Researcher: The target is a bacterial DUF4258 domain-containing protein, and the binder is a nanobody, numbered sequentially along its chain.

Target: MDYRLTRHAIEGLGERSIPLQLVEMVLADPEQQFEEDGLMVYQSRFEGTQGKTYLLRVFVNTAVSPARVVTVYRTSKLNKYWR

Starting nanobody: QVQLQESGGGLVQAGGSLTLSCAVSGLTFSDYVMGWFRQAPGKEREFVAAILTNPSAAYYTDSVKGRFTISRDNAKNTVFLQMNSLKPEDTAVYYCAALRRGQFLSIYEASKYLYWGQGTQVTVSS

Predicted structure:
Amino acid sequence: MDYRLTRHAIEGLGERSIPLQLVEMVLADPEQQFEEDGLMVYQSRFEGTQGKTYLLRVFVNTAVSPARVVTVYRTSKLNKYWR
Amino acid sequence: QVQLQESGGGLVQAGGSLTLSCAVSGLTFSDYVMGWFRQAPGKEREFVAAILTNPSAAYYTDSVKGRFTISRDNAKNTVFLQMNSLKPEDTAVYYCAALRRGQFLSIYEASKYLYWGQGTQVTVSS
Repeated sequence: MDYRLTRHAIEGLGERSIPLQLVEMVLADPEQQFEEDGLMVYQSRFEGTQGKTYLLRVFVNTAVSPARVVTVYRTSKLNKYWR
Repeated sequence: QVQLQESGGGLVQAGGSLTLSCAVSGLTFSDYVMGWFRQAPGKEREFVAAILTNPSAAYYTDSVKGRFTISRDNAKNTVFLQMNSLKPEDTAVYYCAALRRGQFLSIYEASKYLYWGQGTQVTVSS
């Protein structure tokens, strides 16, 4: 998928200490993808720096070309968001 | 039990080609990132290539880009390393290894791979 990150998403990566490489790998090989509130969500579990499992959630506006990554965050609340 | 078996190593002239194979059993192959590592005598094991569960997502160390191609056949539980334009510095024991898919940040780190093959020797003569 051809995509660009918005300024908001780039700033969010820095604020949340999320490596861009992780976002790129999740978008290349998502464990789950589905639509939520008009955006596509691409998400995968990953191991954090201390061995704890997180879910990376990547929100993408696929209605434009190239697609726009709008928001990225990680969460430890897997049960809440895992489909 | 998990088994990884490499094959296809041997002696080849510089500029030649080899194809390595790794047959995998005892795990759900589609849940694993597959990697190739190599170790020359007296050196540490080093990353060569990895392929995600999506066969189109492959990563390489700089010294092999354009010469080596990693691929996987999920129906046969097999990962391959096509090695072209071989050089004497590619001489090493090559290891196949498996990493759970959720450890994407660790694809370059040998210590994070759970399962390893026994290795196959590749020797490139000048």

Where is the site?

Modeller: It spans the target's helical Q21, L22, M25, V26 and A28, loop residue D29, and strand residues E31 and S44 to E47, facing the binder's CDR2 and CDR3. All structures and outcomes here are computed, with no binding measured.

Researcher: Does L52→H in CDR2 weaken the interaction?

Modeller: Yes, it is predicted to. Leucine packs against target D29, whereas histidine leaves the binder without a reliable pose. The rigid, polar ring may fit poorly.

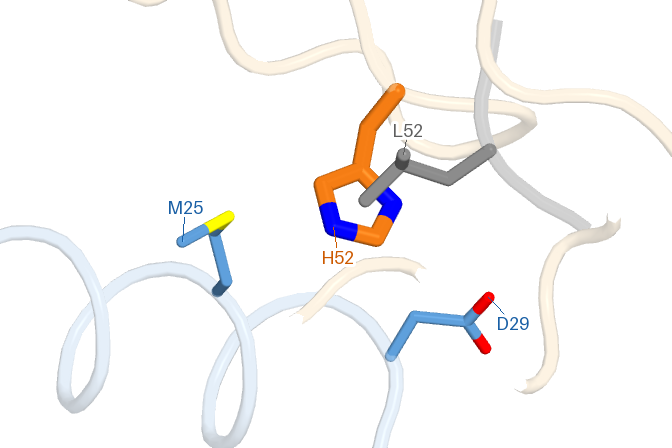
L52→H near target M25 and D29, with the old side chain gray, the new one orange and target residues blue. Only one of the repeated predictions is pictured each time, with dashes for its possible hydrogen bonds; the text counts only contacts that most of the models share.

Researcher: Is the binder improved by T53→K/Y59→D/R101→T/G102→K?

Modeller: It appears not; predicted binding worsens. In the parent, T53 hydrogen-bonds to target D29, R101 forms a salt bridge with it, Y59 rests on target M25, and G102 only grazes the strand. The candidate has no dependable placement, and no single mutation can be blamed.

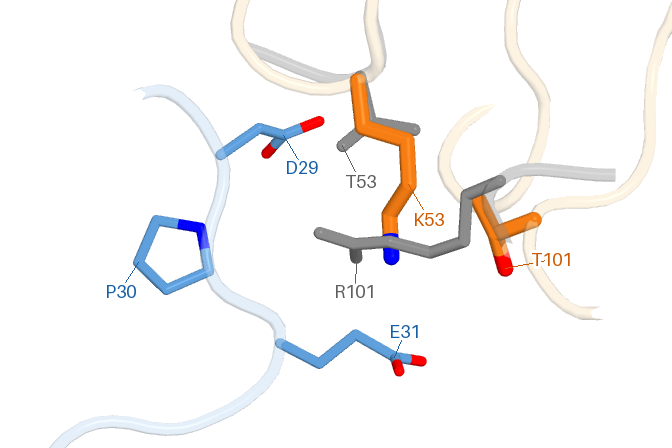
R101→T and T53→K overlaid on the parent's pose, near target D29, P30 and E31.

Researcher: Explain what L105→E in CDR3 does.

Modeller: It impairs predicted binding. Leucine lies against target L22, and with glutamate the pose becomes uncertain. Burying a charge on that nonpolar surface is probably costly.

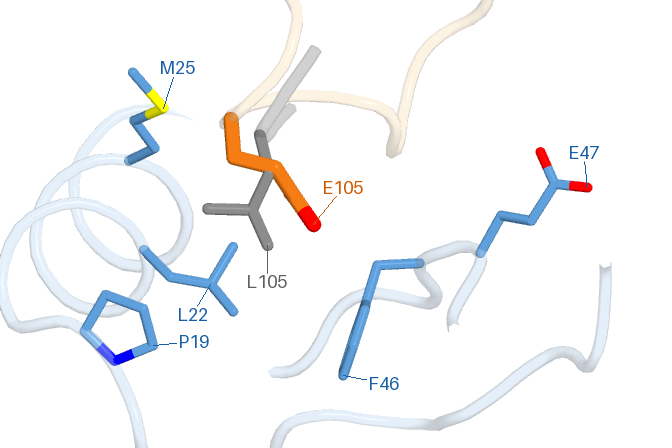
L105→E near target L22, M25 and F46.

Researcher: Does L52→N/R101→Q/G102→I/Y108→A weaken the interaction?

Modeller: Yes, in the prediction, and no clear pose emerges. It removes the leucine and arginine that meet target D29, adds bulk beside the strand, and deletes the tyrosine that hydrogen-bonds to target Q21. These effects cannot be separated.

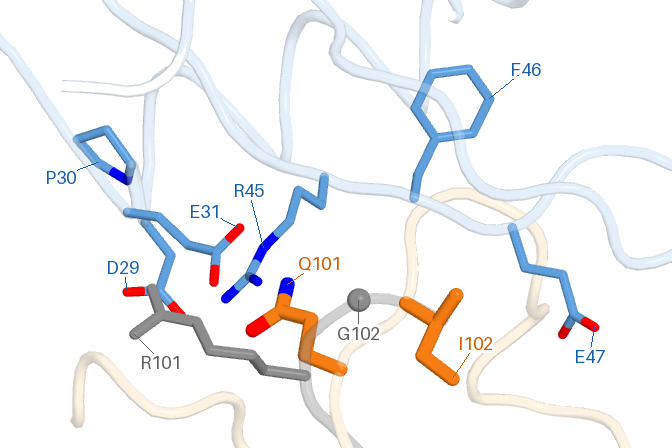
R101→Q and G102→I overlaid on the parent's pose, near target D29, E31 and R45 to E47.

Researcher: Is the binder improved by N54→G in CDR2?

Modeller: It appears so, by a large predicted margin. Asparagine hydrogen-bonds to target A28's backbone and packs on D29; glycine instead bonds to D29 through its own backbone. Binder L52 gains contact with target M25, F104 with F46, and R100 forms a salt bridge with E47, although binder Y108 loses its bond to Q21. Glycine's flexibility may let the loop settle closer. This becomes the parent.

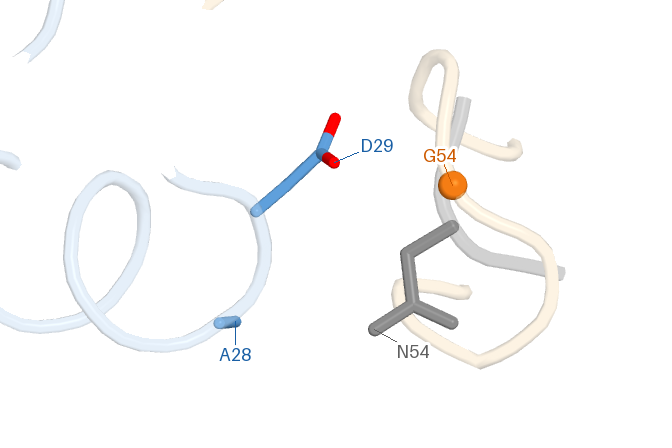
N54→G beside target A28 and D29.

Researcher: Explain what E109→D does.

Modeller: It leaves predicted binding about the same. Neither acid makes lasting contact from this CDR3 position, so the parent stays.

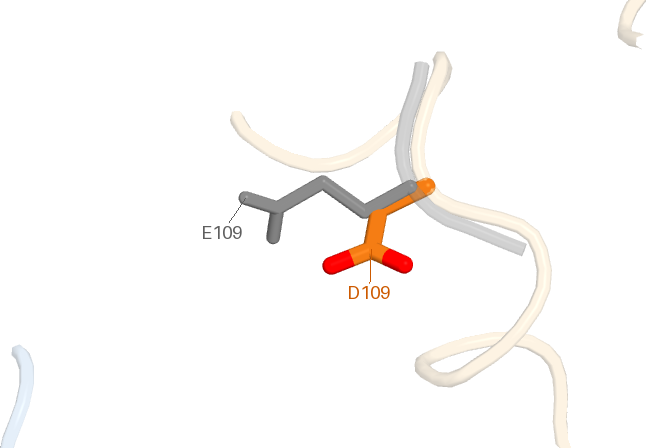
E109→D, with no target residue close enough to draw.

Researcher: Does R101→H weaken the interaction?

Modeller: Yes, greatly, in the model. This arginine bridges target D29 and E31 and hydrogen-bonds to D29's backbone. Histidine, shorter and mostly neutral, probably cannot replace those links, and no convincing pose remains.

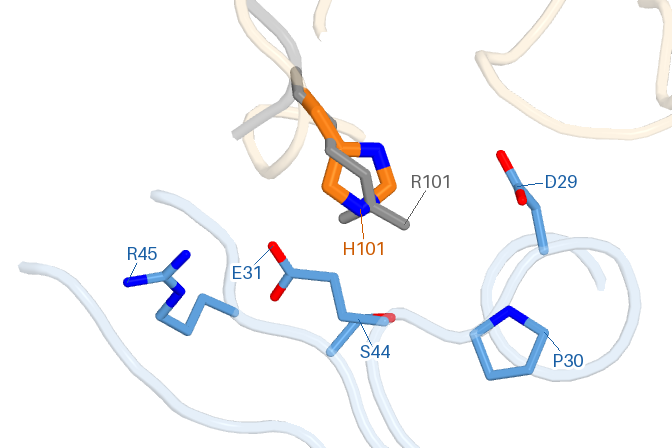
R101→H near target D29, E31 and R45.

Researcher: Is the binder improved by L52→N/R100→N/R101→T/G102→W?

Modeller: It appears not; predicted binding is far worse, with no settled pose. Both arginines that pair with target acids go, as does the leucine on target M25. Tryptophan also adds bulk where glycine's backbone bonds to target E47. Any of these could contribute.

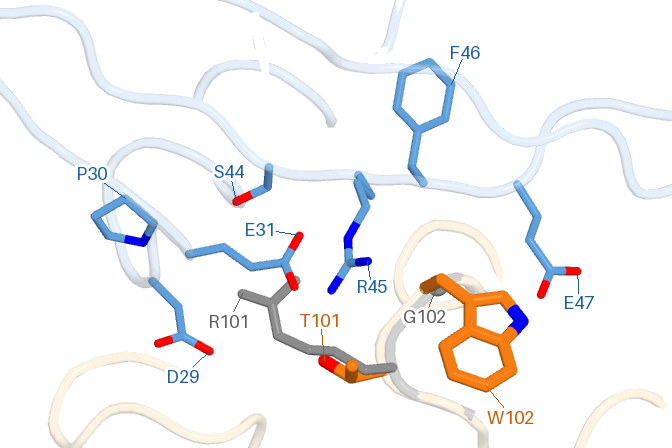
R101→T and G102→W overlaid on the parent's pose, near target D29, E31 and S44 to E47.

Researcher: Explain what L105→F does.

Modeller: It sharply impairs predicted binding. Leucine's contact with target L22 gives way to an unresolved pose. Since glutamate also fares badly, this spot seems to need both nonpolar character and the right shape.

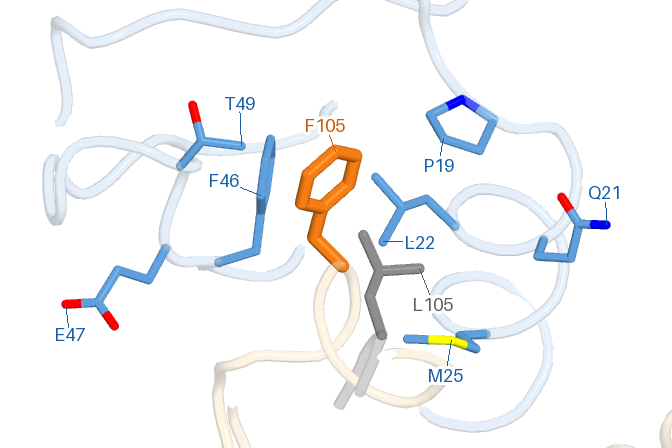
L105→F near target Q21, L22, M25 and F46.

Researcher: Does G54→A/Y59→Q/R101→L/F104→I weaken the interaction?

Modeller: Yes, the predicted loss is large, and the binder cannot be placed reliably. The candidate alters the glycine at target D29 and removes the arginine's salt bridges. It also replaces both rings on target M25, including the phenylalanine that covers L22, V26 and F46. The blame cannot be divided.

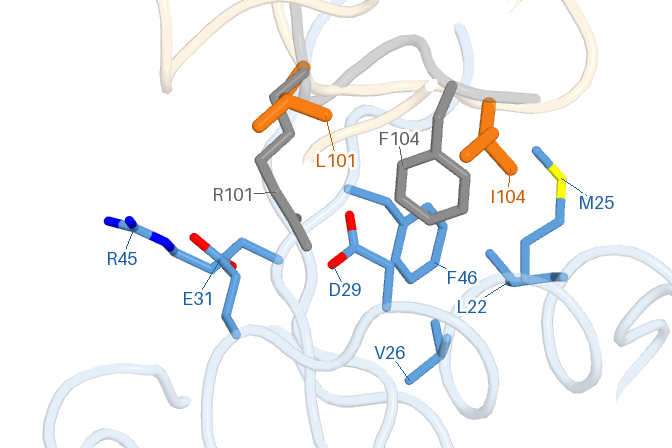
R101→L and F104→I overlaid on the parent's pose, near target L22, M25, D29 and E31.

Researcher: Is the binder improved by D31→T in CDR1?

Modeller: It appears so in the prediction, and this becomes the parent. Neither residue steadily touches the target, so the contacts don't explain the gain.

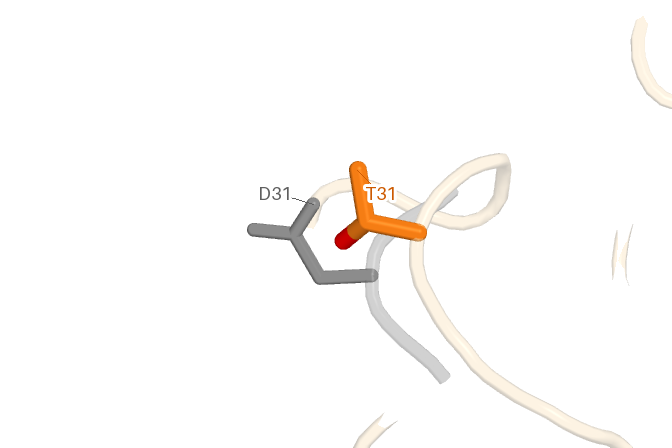
D31→T, with no target residue within drawing range.

Researcher: Explain what L52→P does.

Modeller: It severely impairs predicted binding, leaving the pose undetermined. Leucine packs on target M25 and D29; proline lacks that reach and may distort CDR2.

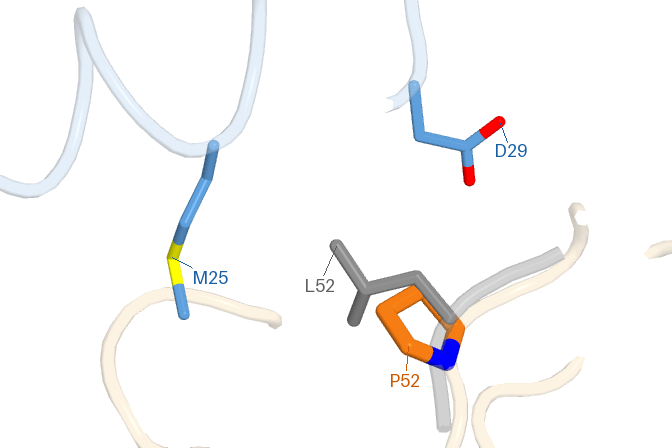
L52→P beside target M25 and D29.

Researcher: Does Y59→P weaken the interaction?

Modeller: Yes, heavily, as modelled. The ring on target M25 disappears, and no trustworthy pose is found. Proline may also disturb the binder's backbone.

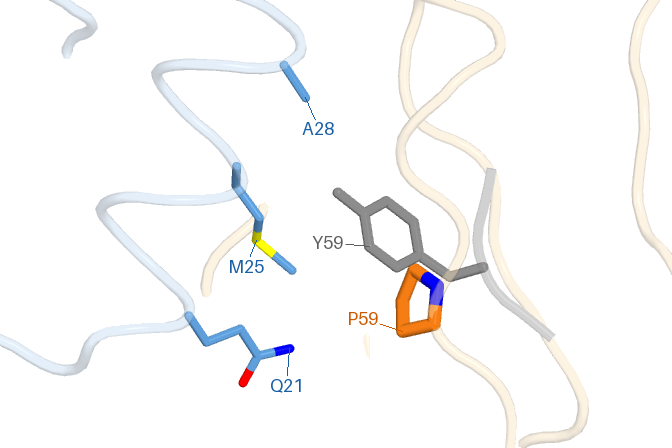
Y59→P near target Q21, M25 and A28.

Researcher: Is the binder improved by Q103→R in CDR3?

Modeller: It appears not; predicted binding hardly changes, so glutamine stays. Packing on target E47 becomes a salt bridge, which perhaps adds little because binder R100 already pairs with that acid.

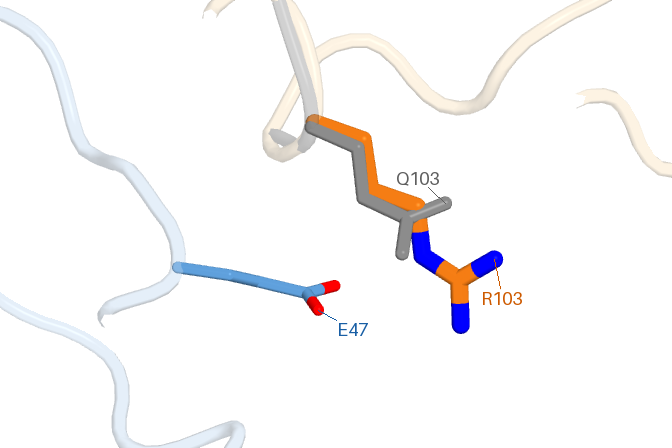
Q103→R beside target E47.

Researcher: Explain what G102→L does.

Modeller: It enhances predicted binding and is carried forward. The backbone hydrogen bond with target E47 persists, and leucine adds packing on R45 and F46, probably filling space that glycine leaves empty.

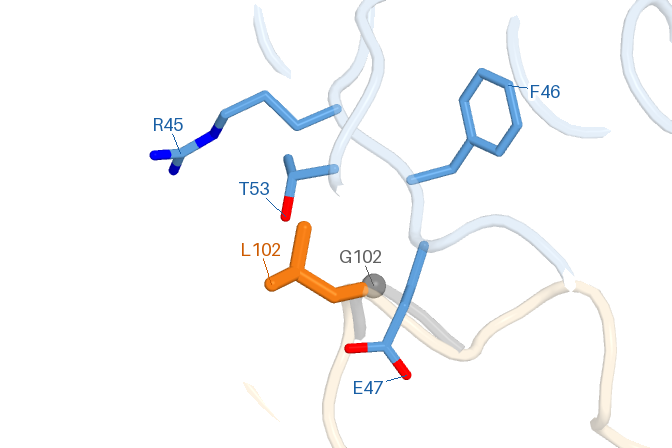
G102→L beside target R45, F46 and E47.

Researcher: Does T31→D/L102→V/F104→R/S106→G weaken the interaction?

Modeller: No, it is predicted to tighten, giving a new parent. Valine keeps the backbone bond and packs along target R45 to E47. Arginine gives up phenylalanine's contacts with target V26 and F46, but still lies across L22 and M25 and hydrogen-bonds to S44 and the R45 backbone. The restored binder D31 and new G106 make no steady contact.

Elsewhere, binder L105 gains target Q21, while binder A57 leaves A28. Binder R101 loses its bonds to D29 and nears the like-charged target R45. No one mutation can take credit for the net gain.

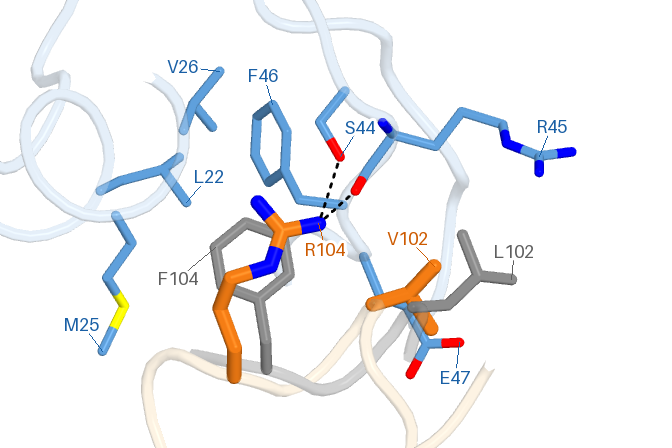
F104→R and L102→V near target L22, M25 and S44 to E47.

Researcher: Is the binder improved by R104→L?

Modeller: It appears not; predicted binding worsens, so arginine stays. Leucine still packs on target L22 and M25 but cannot make the hydrogen bonds to S44 and R45, which suggests they matter. Binder L105 also loses Q21 and I107 loses M25, although A57 regains A28 and R101 moves clear of R45.

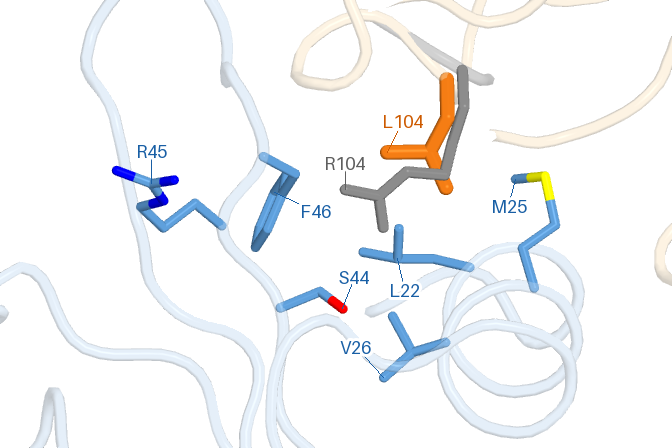
R104→L near target L22, M25, S44 and R45.

Researcher: Which design is best overall?

Modeller: The one carrying N54→G/G102→V/F104→R/S106→G. It is predicted to bind far better than the start, with a confidently modelled interface.

Final nanobody: QVQLQESGGGLVQAGGSLTLSCAVSGLTFSDYVMGWFRQAPGKEREFVAAILTGPSAAYYTDSVKGRFTISRDNAKNTVFLQMNSLKPEDTAVYYCAALRRVQRLGIYEASKYLYWGQGTQVTVSS

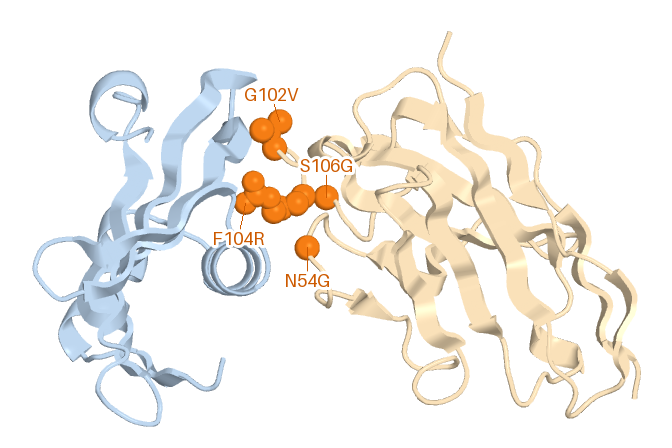
The final complex, with the target pale blue, the binder pale orange and side chains that differ from the start as orange spheres.

Researcher: What does this target want from a binder?

Modeller: The predictions favor nonpolar cover over target L22 and M25, from binder L52, Y59, L105 and I107. At target D29 they favor hydrogen bonds from binder T53 and the backbone of G54. Target E31 and E47 pair with binder R101 and R100. Along the target strand, binder position 102 suits an aliphatic side chain with its backbone bonded to E47, and position 104 suits arginine, whose stem packs while its tip hydrogen-bonds.

They disfavor histidine or proline at binder position 52, proline at 59, histidine at 101, leucine in place of R104, and an acid or aromatic ring at 105. Extra positive charge at 103 brings no predicted benefit.